# Side-chain edits at a nanobody interface with acetolactate synthase

A glutamine on a helix of the target, acetolactate synthase from Xanthomonadales, lay surrounded by residues from the CDR3 loop of a 122-residue nanobody. That helix and a neighboring strand formed most of the site. All structures were computed models, and the binding outcomes were predictions drawn from them rather than measurements.

Target sequence: MRRMSCSLVLALDRAEGALLRVLGTIERRGWDVLAVNAASDAQAYTVNLTLGGSRDPEILCRQLQRLVDVQEVRLVGEG

Starting nanobody: EVQLVESGGGLVQPGGSLTLSCAASGFTVSRSGVAWYRQAPGKKRELVAGIYSDGSTKYMDSVKGRFTISRDNAKNSVYLQMNSLRAEDTAVYYCARTIVYEGSDKWEATSWGQGTLVTVSS

Co-folded model of the target and the binder:
Amino acid sequence: MRRMSCSLVLALDRAEGALLRVLGTIERRGWDVLAVNAASDAQAYTVNLTLGGSRDPEILCRQLQRLVDVQEVRLVGEG
Amino acid sequence: EVQLVESGGGLVQPGGSLTLSCAASGFTVSRSGVAWYRQAPGKKRELVAGIYSDGSTKYMDSVKGRFTISRDNAKNSVYLQMNSLRAEDTAVYYCARTIVYEGSDKWEATSWGQGTLVTVSS
Repeated sequence: MRRMSCSLVLALDRAEGALLRVLGTIERRGWDVLAVNAASDAQAYTVNLTLGGSRDPEILCRQLQRLVDVQEVRLVGEG
Repeated sequence: EVQLVESGGGLVQPGGSLTLSCAASGFTVSRSGVAWYRQAPGKKRELVAGIYSDGSTKYMDSVKGRFTISRDNAKNSVYLQMNSLRAEDTAVYYCARTIVYEGSDKWEATSWGQGTLVTVSS
């Protein structure tokens, strides 16, 4: 399978450990985390991710959407 | 638990109007992709209108200019204002939490409401 990269934007709840749980899920699903940019405000945690892998990114998006910490998943780019 | 509850469906004459409501819980509407879909008898469920987390909107061509999707963040609710209704708008309408795949402009529903029936009687 061809190696690809993808860019995700996630909106997370501001809960202790939320980002770590999400990143752990991503790695367990076989994706390399190439870049993380996280910014928080009073109510929300926005995370921009660049990931590398050879799996279907839409499957990862569905897996992330199911997490209690995750409000929104957007697949914003594929390489 | 994610829940979506639609209301506002009913019987209306052609040219009439209805407002559909979707009350959401278990996620924040203003931070999510949310969409209305419809399913007519014997047809596939299809996207009608969507609202992105940033507030921008998408409509199928046959409803542009007649339907408006909106949200009320304080009530955690999404609405579909349907004007100039036609017989072909008859369907069960569903509210859904979605994933947006921006490169393909695709909206995938991950949680559904139970639907509300709209009948446009000619």

Residues were numbered sequentially along each chain, not by an antibody scheme. Each variant made one edit to the binder and was compared with the working design, the best design up to that point.

## Y101P

Binder Y101, in CDR3, rested against target E58, C61 and L75 and was changed to proline. Predicted engagement of the target waned sharply. No reliable binding pose emerged. Proline removes both the aromatic ring and a backbone NH, so packing and loop shape may each have suffered.

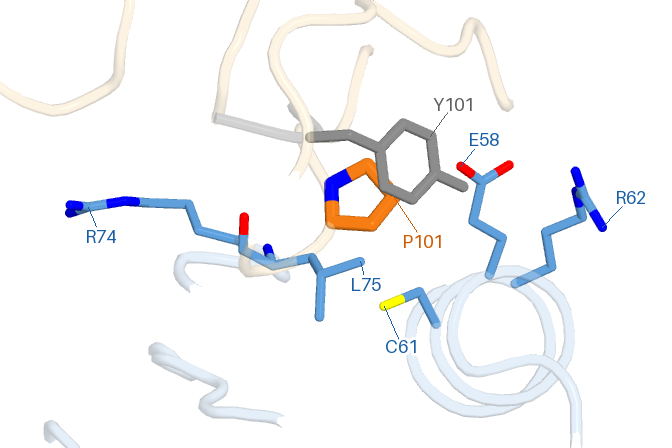
Y101P laid onto the earlier design's pose, with the old side chain gray, the new one orange, and target E58, C61, R62, R74 and L75 blue. Here and below, any dashes link polar atoms that lie close in one sampled model; the description keeps to bonds found in a majority of the models.

## G33H

Histidine replaced G33 in CDR1, which only grazed target E72. The edit amounted to a large downgrade in predicted binding. The model could not place the variant with confidence, perhaps because a bulky ring did not fit so near the target strand.

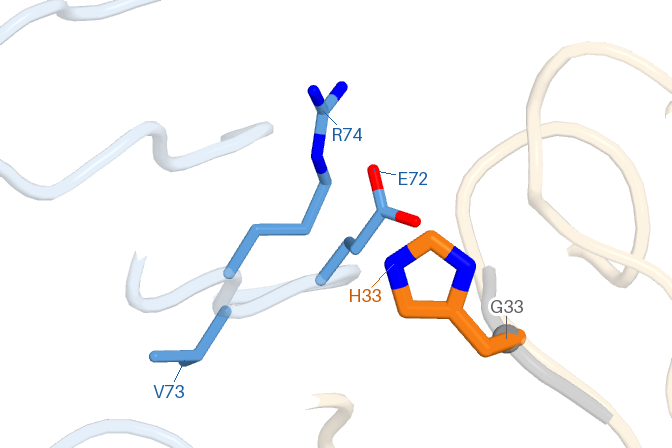
G33H laid onto the earlier design's pose, beside target E72, V73 and R74.

## Y101L

Leucine took the place of the CDR3 tyrosine lying against target E58, C61 and L75. With this edit, the binder was predicted to hold the target far more loosely. Its position on the target became uncertain, suggesting that a branched hydrophobic side chain could not stand in for a flat ring.

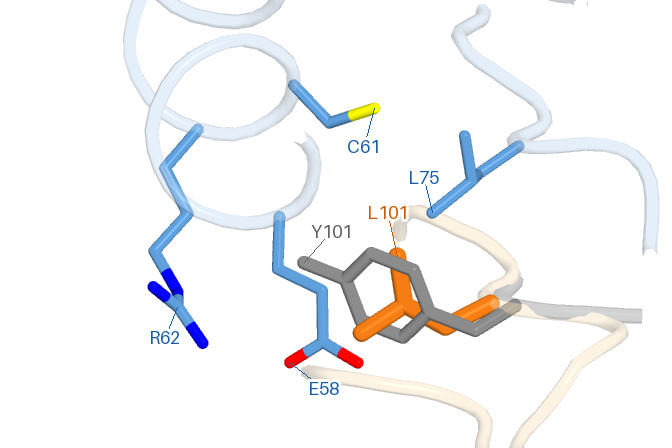
Y101L with target E58, C61, R62 and L75.

## R31W

R31 in CDR1, which lay against target A44 and Q71, became tryptophan. Carrying R31W, the binder was expected to attach less firmly, and the starting sequence remained the working design. Tryptophan kept both neighbors, reached target Q43 and hydrogen-bonded to its backbone. These contacts did not explain the decline, although the large ring may have fitted awkwardly.

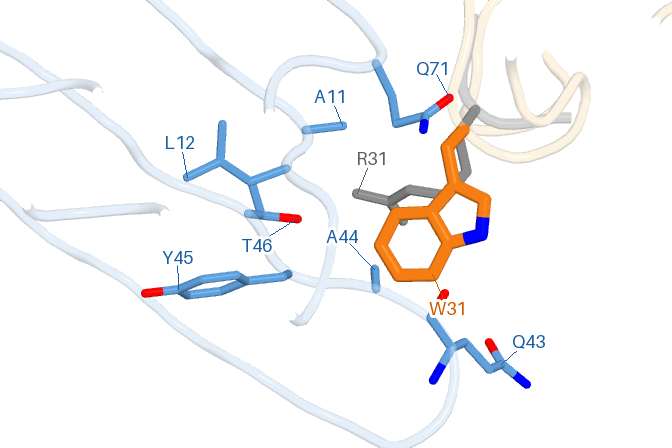
R31W among target residues including Q43, A44 and Q71.

## G33A

Binder G33, in marginal contact with target E72, was changed to alanine. By the model's reckoning, this variant was a stronger binder, and it became the working design. A33 packed against E72 and hydrogen-bonded to it through the binder backbone. A methyl group probably filled a small gap while restraining a backbone that glycine had left flexible.

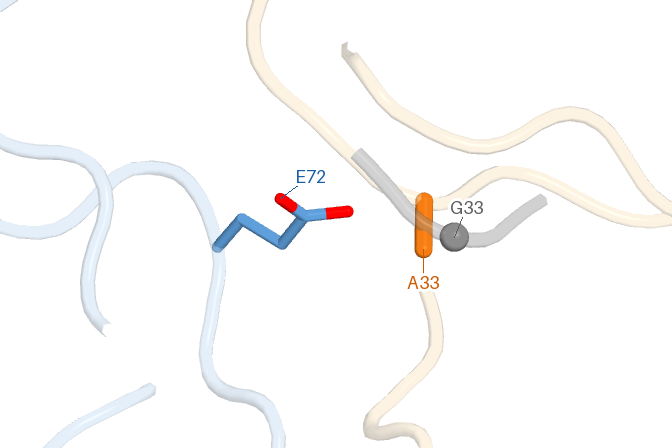
G33A beside target E72.

## A33K

Lysine replaced the new A33, which had both packing and a backbone hydrogen bond with target E72. The model suggested that A33K severely hindered recognition of the target. No dependable complex was obtained. Although lysine could in principle pair with the glutamate, this result and that for histidine implied too little room for a large side chain.

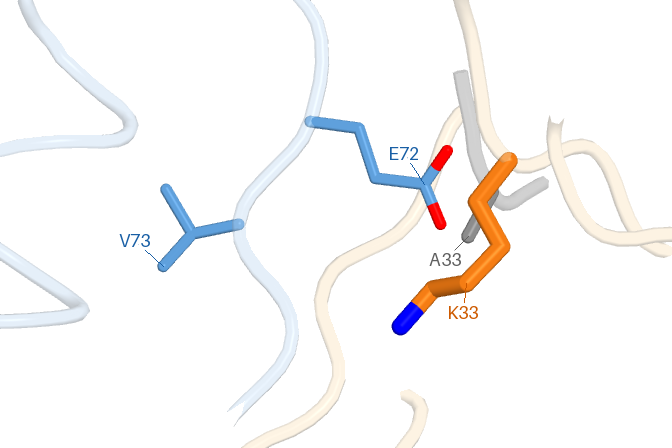
A33K with target E72 and V73.

## R97S

R97 in CDR3 hydrogen-bonded to the backbone of target Q65, V70 and Q71 and leaned on Q65; it was changed to serine. Modeled engagement of the target fell steeply. S97 made no lasting contact, and binder T98 and T110 lost their hydrogen bonds to Q65. Serine was probably too short to reach the backbone carbonyls that arginine's guanidinium group could bridge.

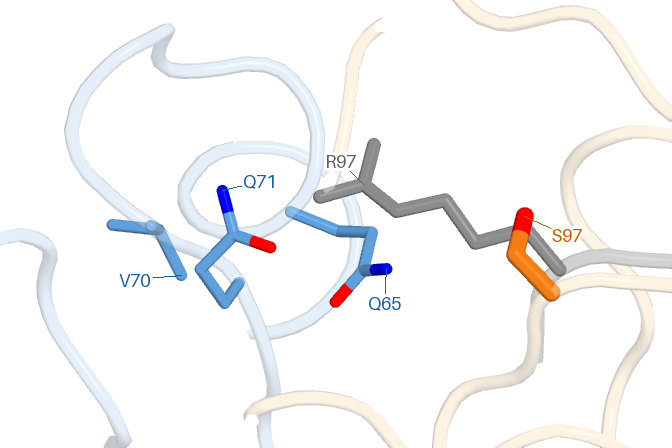
R97S with target Q65, V70 and Q71.

## R97N

The same arginine, bonded to the backbone of target Q65, V70 and Q71, was replaced by asparagine. This counted as a downgrade to predicted binding, and R97 stayed. N97 merely brushed Q65 and Q71, while the hydrogen bonds from binder A33 to target E72 and binder T110 to target Q65 disappeared. The amide may have preserved a little more of the interface than serine, but it lacked arginine's reach and charge.

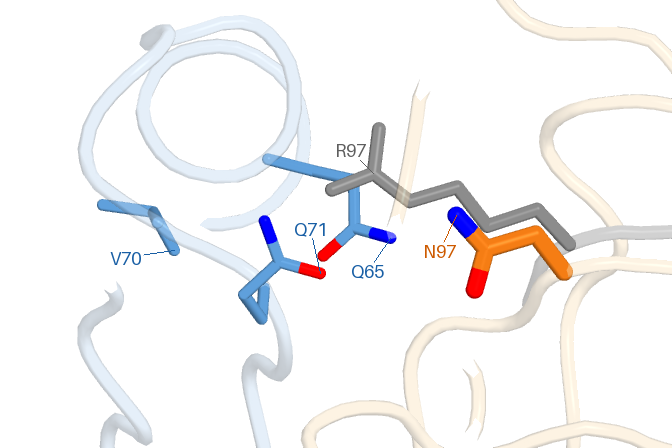
R97N with target Q65, V70 and Q71.

## R31I

Isoleucine replaced binder R31, which in the working design touched target Q43, A44 and Q71 and hydrogen-bonded to the Q43 backbone. Once edited, the binder was predicted to bind more tightly, and R31I was carried forward with G33A. I31 touched only A44 and Q71. Elsewhere, binder V100 gained packing against target R74, and binder A33 lost its hydrogen bond to target E72. A compact, β-branched side chain seemed to suit this spot better than arginine or tryptophan.

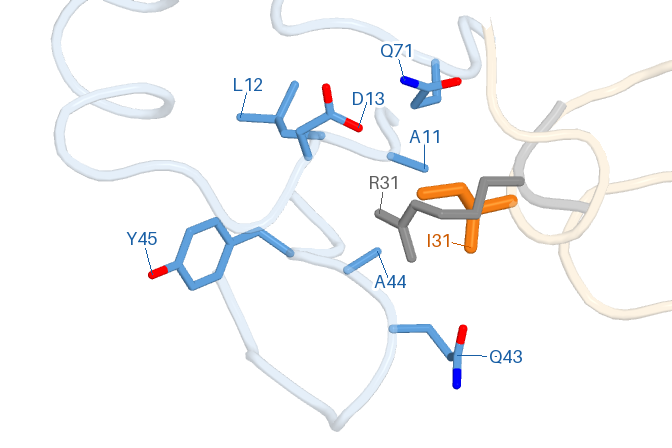
R31I among target residues including D13, Q43, A44 and Q71.

## G103T

G103 in CDR3, which scarcely reached target L75, became threonine. With G103T, the binder was expected to attach more firmly, and the edit joined the working design. T103 lay along target L75, V76, G77 and E78 and hydrogen-bonded to E78. Threonine offers both a methyl and a hydroxyl, which likely let it extend the interface along this partly nonpolar, partly acidic end of the strand.

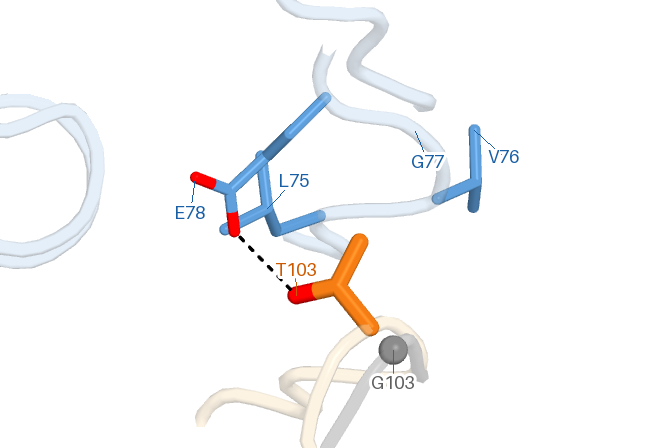
G103T with target L75, V76, G77 and E78.

## S104N

Asparagine replaced S104 in CDR3, which lightly touched target E58. The model rated the variant about as good a binder as the working design, so serine was retained. N104 hydrogen-bonded to E58, but binder T103 lost its packing with target V76 and its bond to target E78. The gain and losses may have canceled.

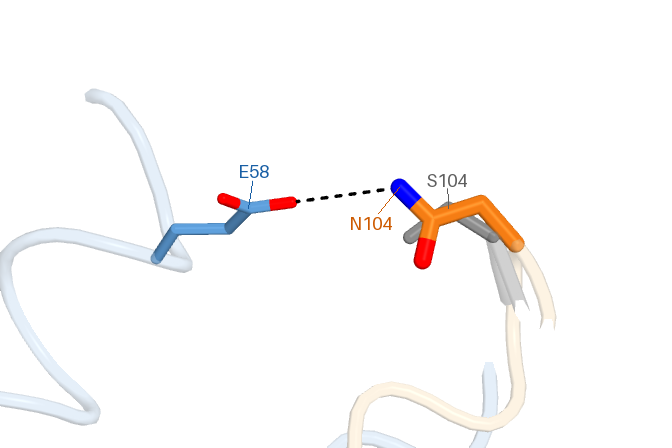
S104N beside target E58.

## Y52I

Y52 in CDR2, which rested on target R74, was changed to isoleucine. The model indicated that Y52I enhanced recognition of the target, and the edit was kept. I52 still packed against R74, and binder A33 regained its backbone hydrogen bond to target E72. The smaller side chain possibly allowed the neighboring CDR1 to settle better against the strand.

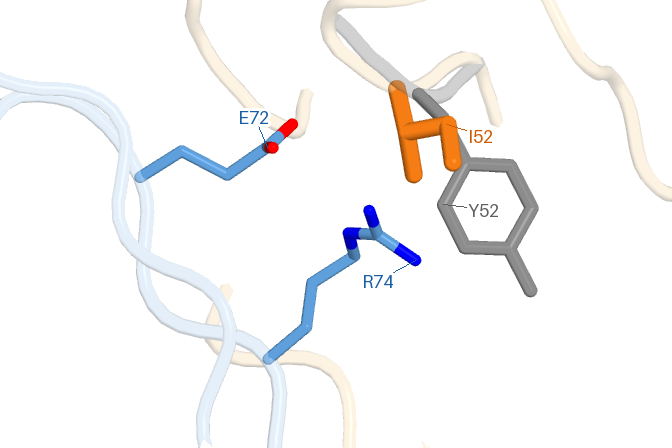
Y52I with target E72 and R74.

## Y101F

Phenylalanine replaced binder Y101, removing only the hydroxyl from the ring that met target E58, C61 and L75. Predicted engagement persisted essentially unchanged, and tyrosine stayed. F101 kept the same partners. Binder K106 moved near the like-charged target R62, while binder E108 was no longer close to target E58. Set beside the leucine result, this pointed to the aromatic ring as the important feature.

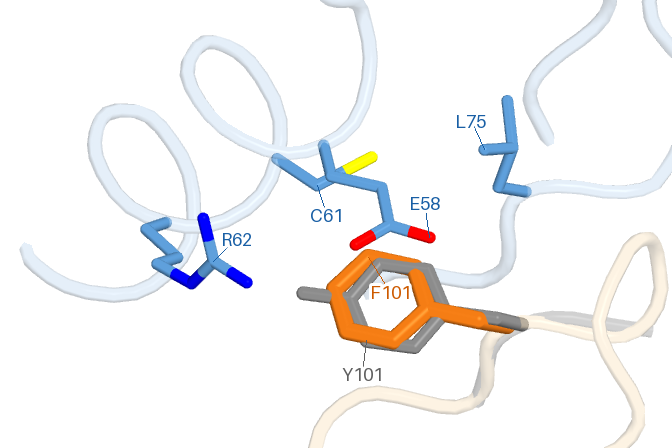
Y101F with target E58, C61, R62 and L75.

## Y101P on G33A+R31I+G103T+Y52I

Proline was tried again at binder Y101, which still contacted target E58, C61 and L75. It ranked as a major downgrade to computed binding and was discarded. Again the model found no convincing pose, so the edits accumulated elsewhere apparently could not compensate.

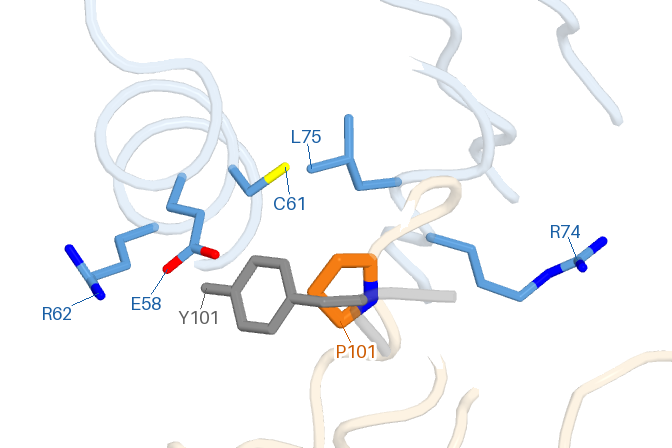
Y101P laid onto the earlier design's pose, with target E58, C61, R62, R74 and L75.

## S53K

S53 in CDR2, which hydrogen-bonded to target E72 through both backbone and side chain, became lysine. With lysine in place, the binder was predicted to bind much as before, and the edit was not adopted. K53 kept the backbone bond, touched target A11 and formed a salt bridge with target D41. These additions may only have offset the lost hydroxyl bond.

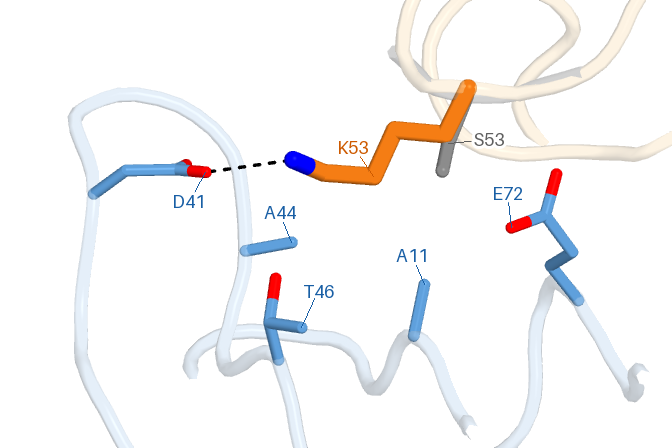
S53K among target residues including A11, D41 and E72.

## I31T

Threonine replaced binder I31, which sat against target A44 and Q71. Carrying I31T, the binder was expected to attach with about equal firmness, and isoleucine remained. T31 touched Q71 but not A44. Since both residues are β-branched, compact shape probably mattered more here than hydrophobicity.

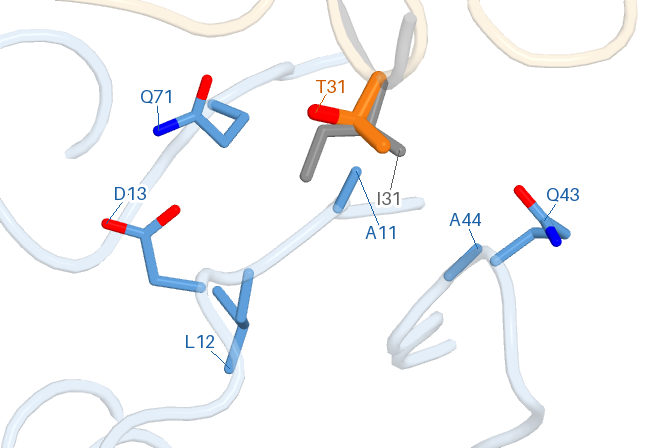
I31T among target residues including Q43, A44 and Q71.

## K106R

K106 in CDR3, which formed a salt bridge with target E58, was changed to arginine. By the model's estimate, the variant bound about as well as the working design, which kept lysine. R106 preserved the bridge and also approached the positively charged target R62. Either basic side chain appeared adequate for pairing with the glutamate.

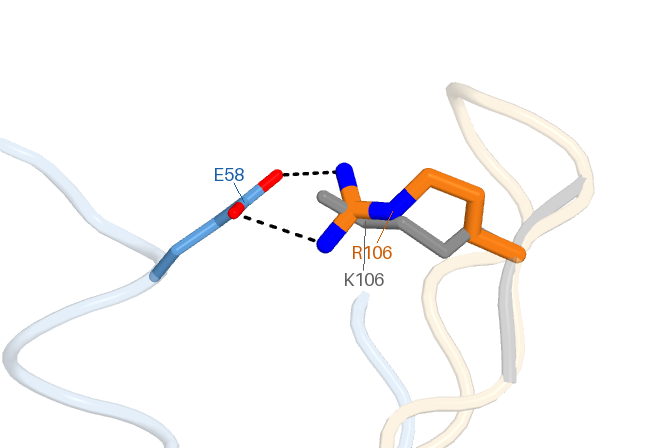
K106R beside target E58.

## S53H

Histidine replaced binder S53, the hydrogen-bonding partner of target E72. The model suggested that S53H had little effect on recognition, and serine was kept. H53 maintained the backbone and side-chain bonds and added packing against E72. Serine, lysine and histidine all shared the backbone bond, which may explain the tolerance of this position.

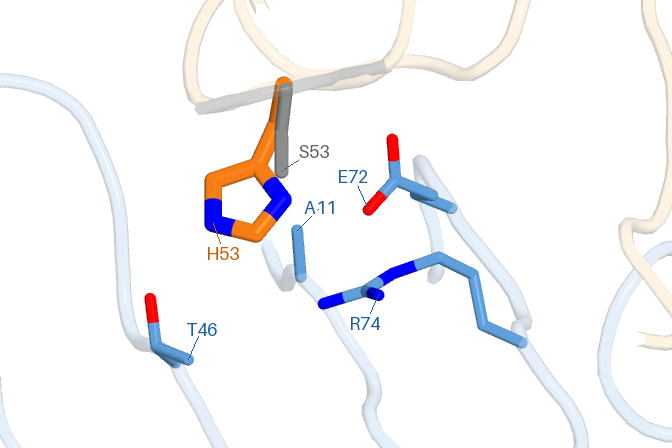
S53H with target A11, T46, E72 and R74.

## The final design

The best design overall was R31I+G33A+Y52I+G103T. It was predicted to bind far better than the starting nanobody, and its interface was modeled with confidence.

Final sequence: EVQLVESGGGLVQPGGSLTLSCAASGFTVSISAVAWYRQAPGKKRELVAGIISDGSTKYMDSVKGRFTISRDNAKNSVYLQMNSLRAEDTAVYYCARTIVYETSDKWEATSWGQGTLVTVSS

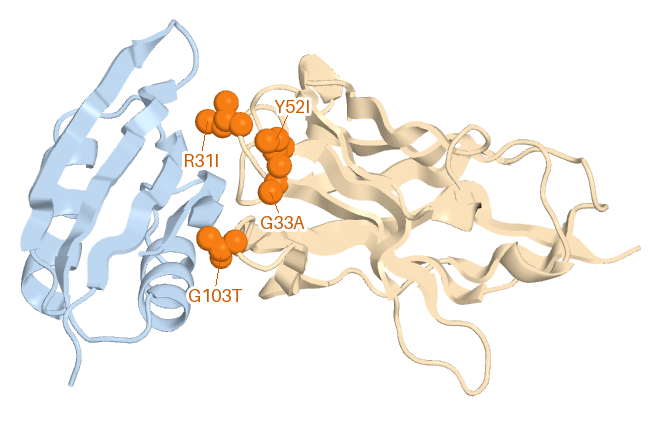
The whole final complex, with the target pale blue, the binder pale orange and the side chains that differ from the start as orange spheres.

## What the target asked of a binder

The predictions favored a CDR3 anchored by arginine at 97, reaching the target backbone at Q65, V70 and Q71, and by tyrosine or phenylalanine at 101, covering target E58, C61 and L75. Around these anchors, binder I99 packed between helix and strand, binder V100 and E102 paired with the strand backbone, and binder E102, K106 and E108 formed salt bridges with target R74, E58 and R62, respectively. Of these supporting positions only 106 was varied, and it accepted either lysine or arginine.

Elsewhere on the binder, the predictions favored modestly sized side chains: alanine at 33 against target E72, isoleucine or threonine at 31 beside target Q71, isoleucine at 52 on target R74, and threonine at 103 along target L75 to E78. Binder positions 53 and 104 tolerated the polar replacements tried, but their added contacts brought no predicted gain. The models disfavored histidine or lysine at 33, tryptophan at 31, short polar residues at 97, and leucine or proline in place of the ring at 101.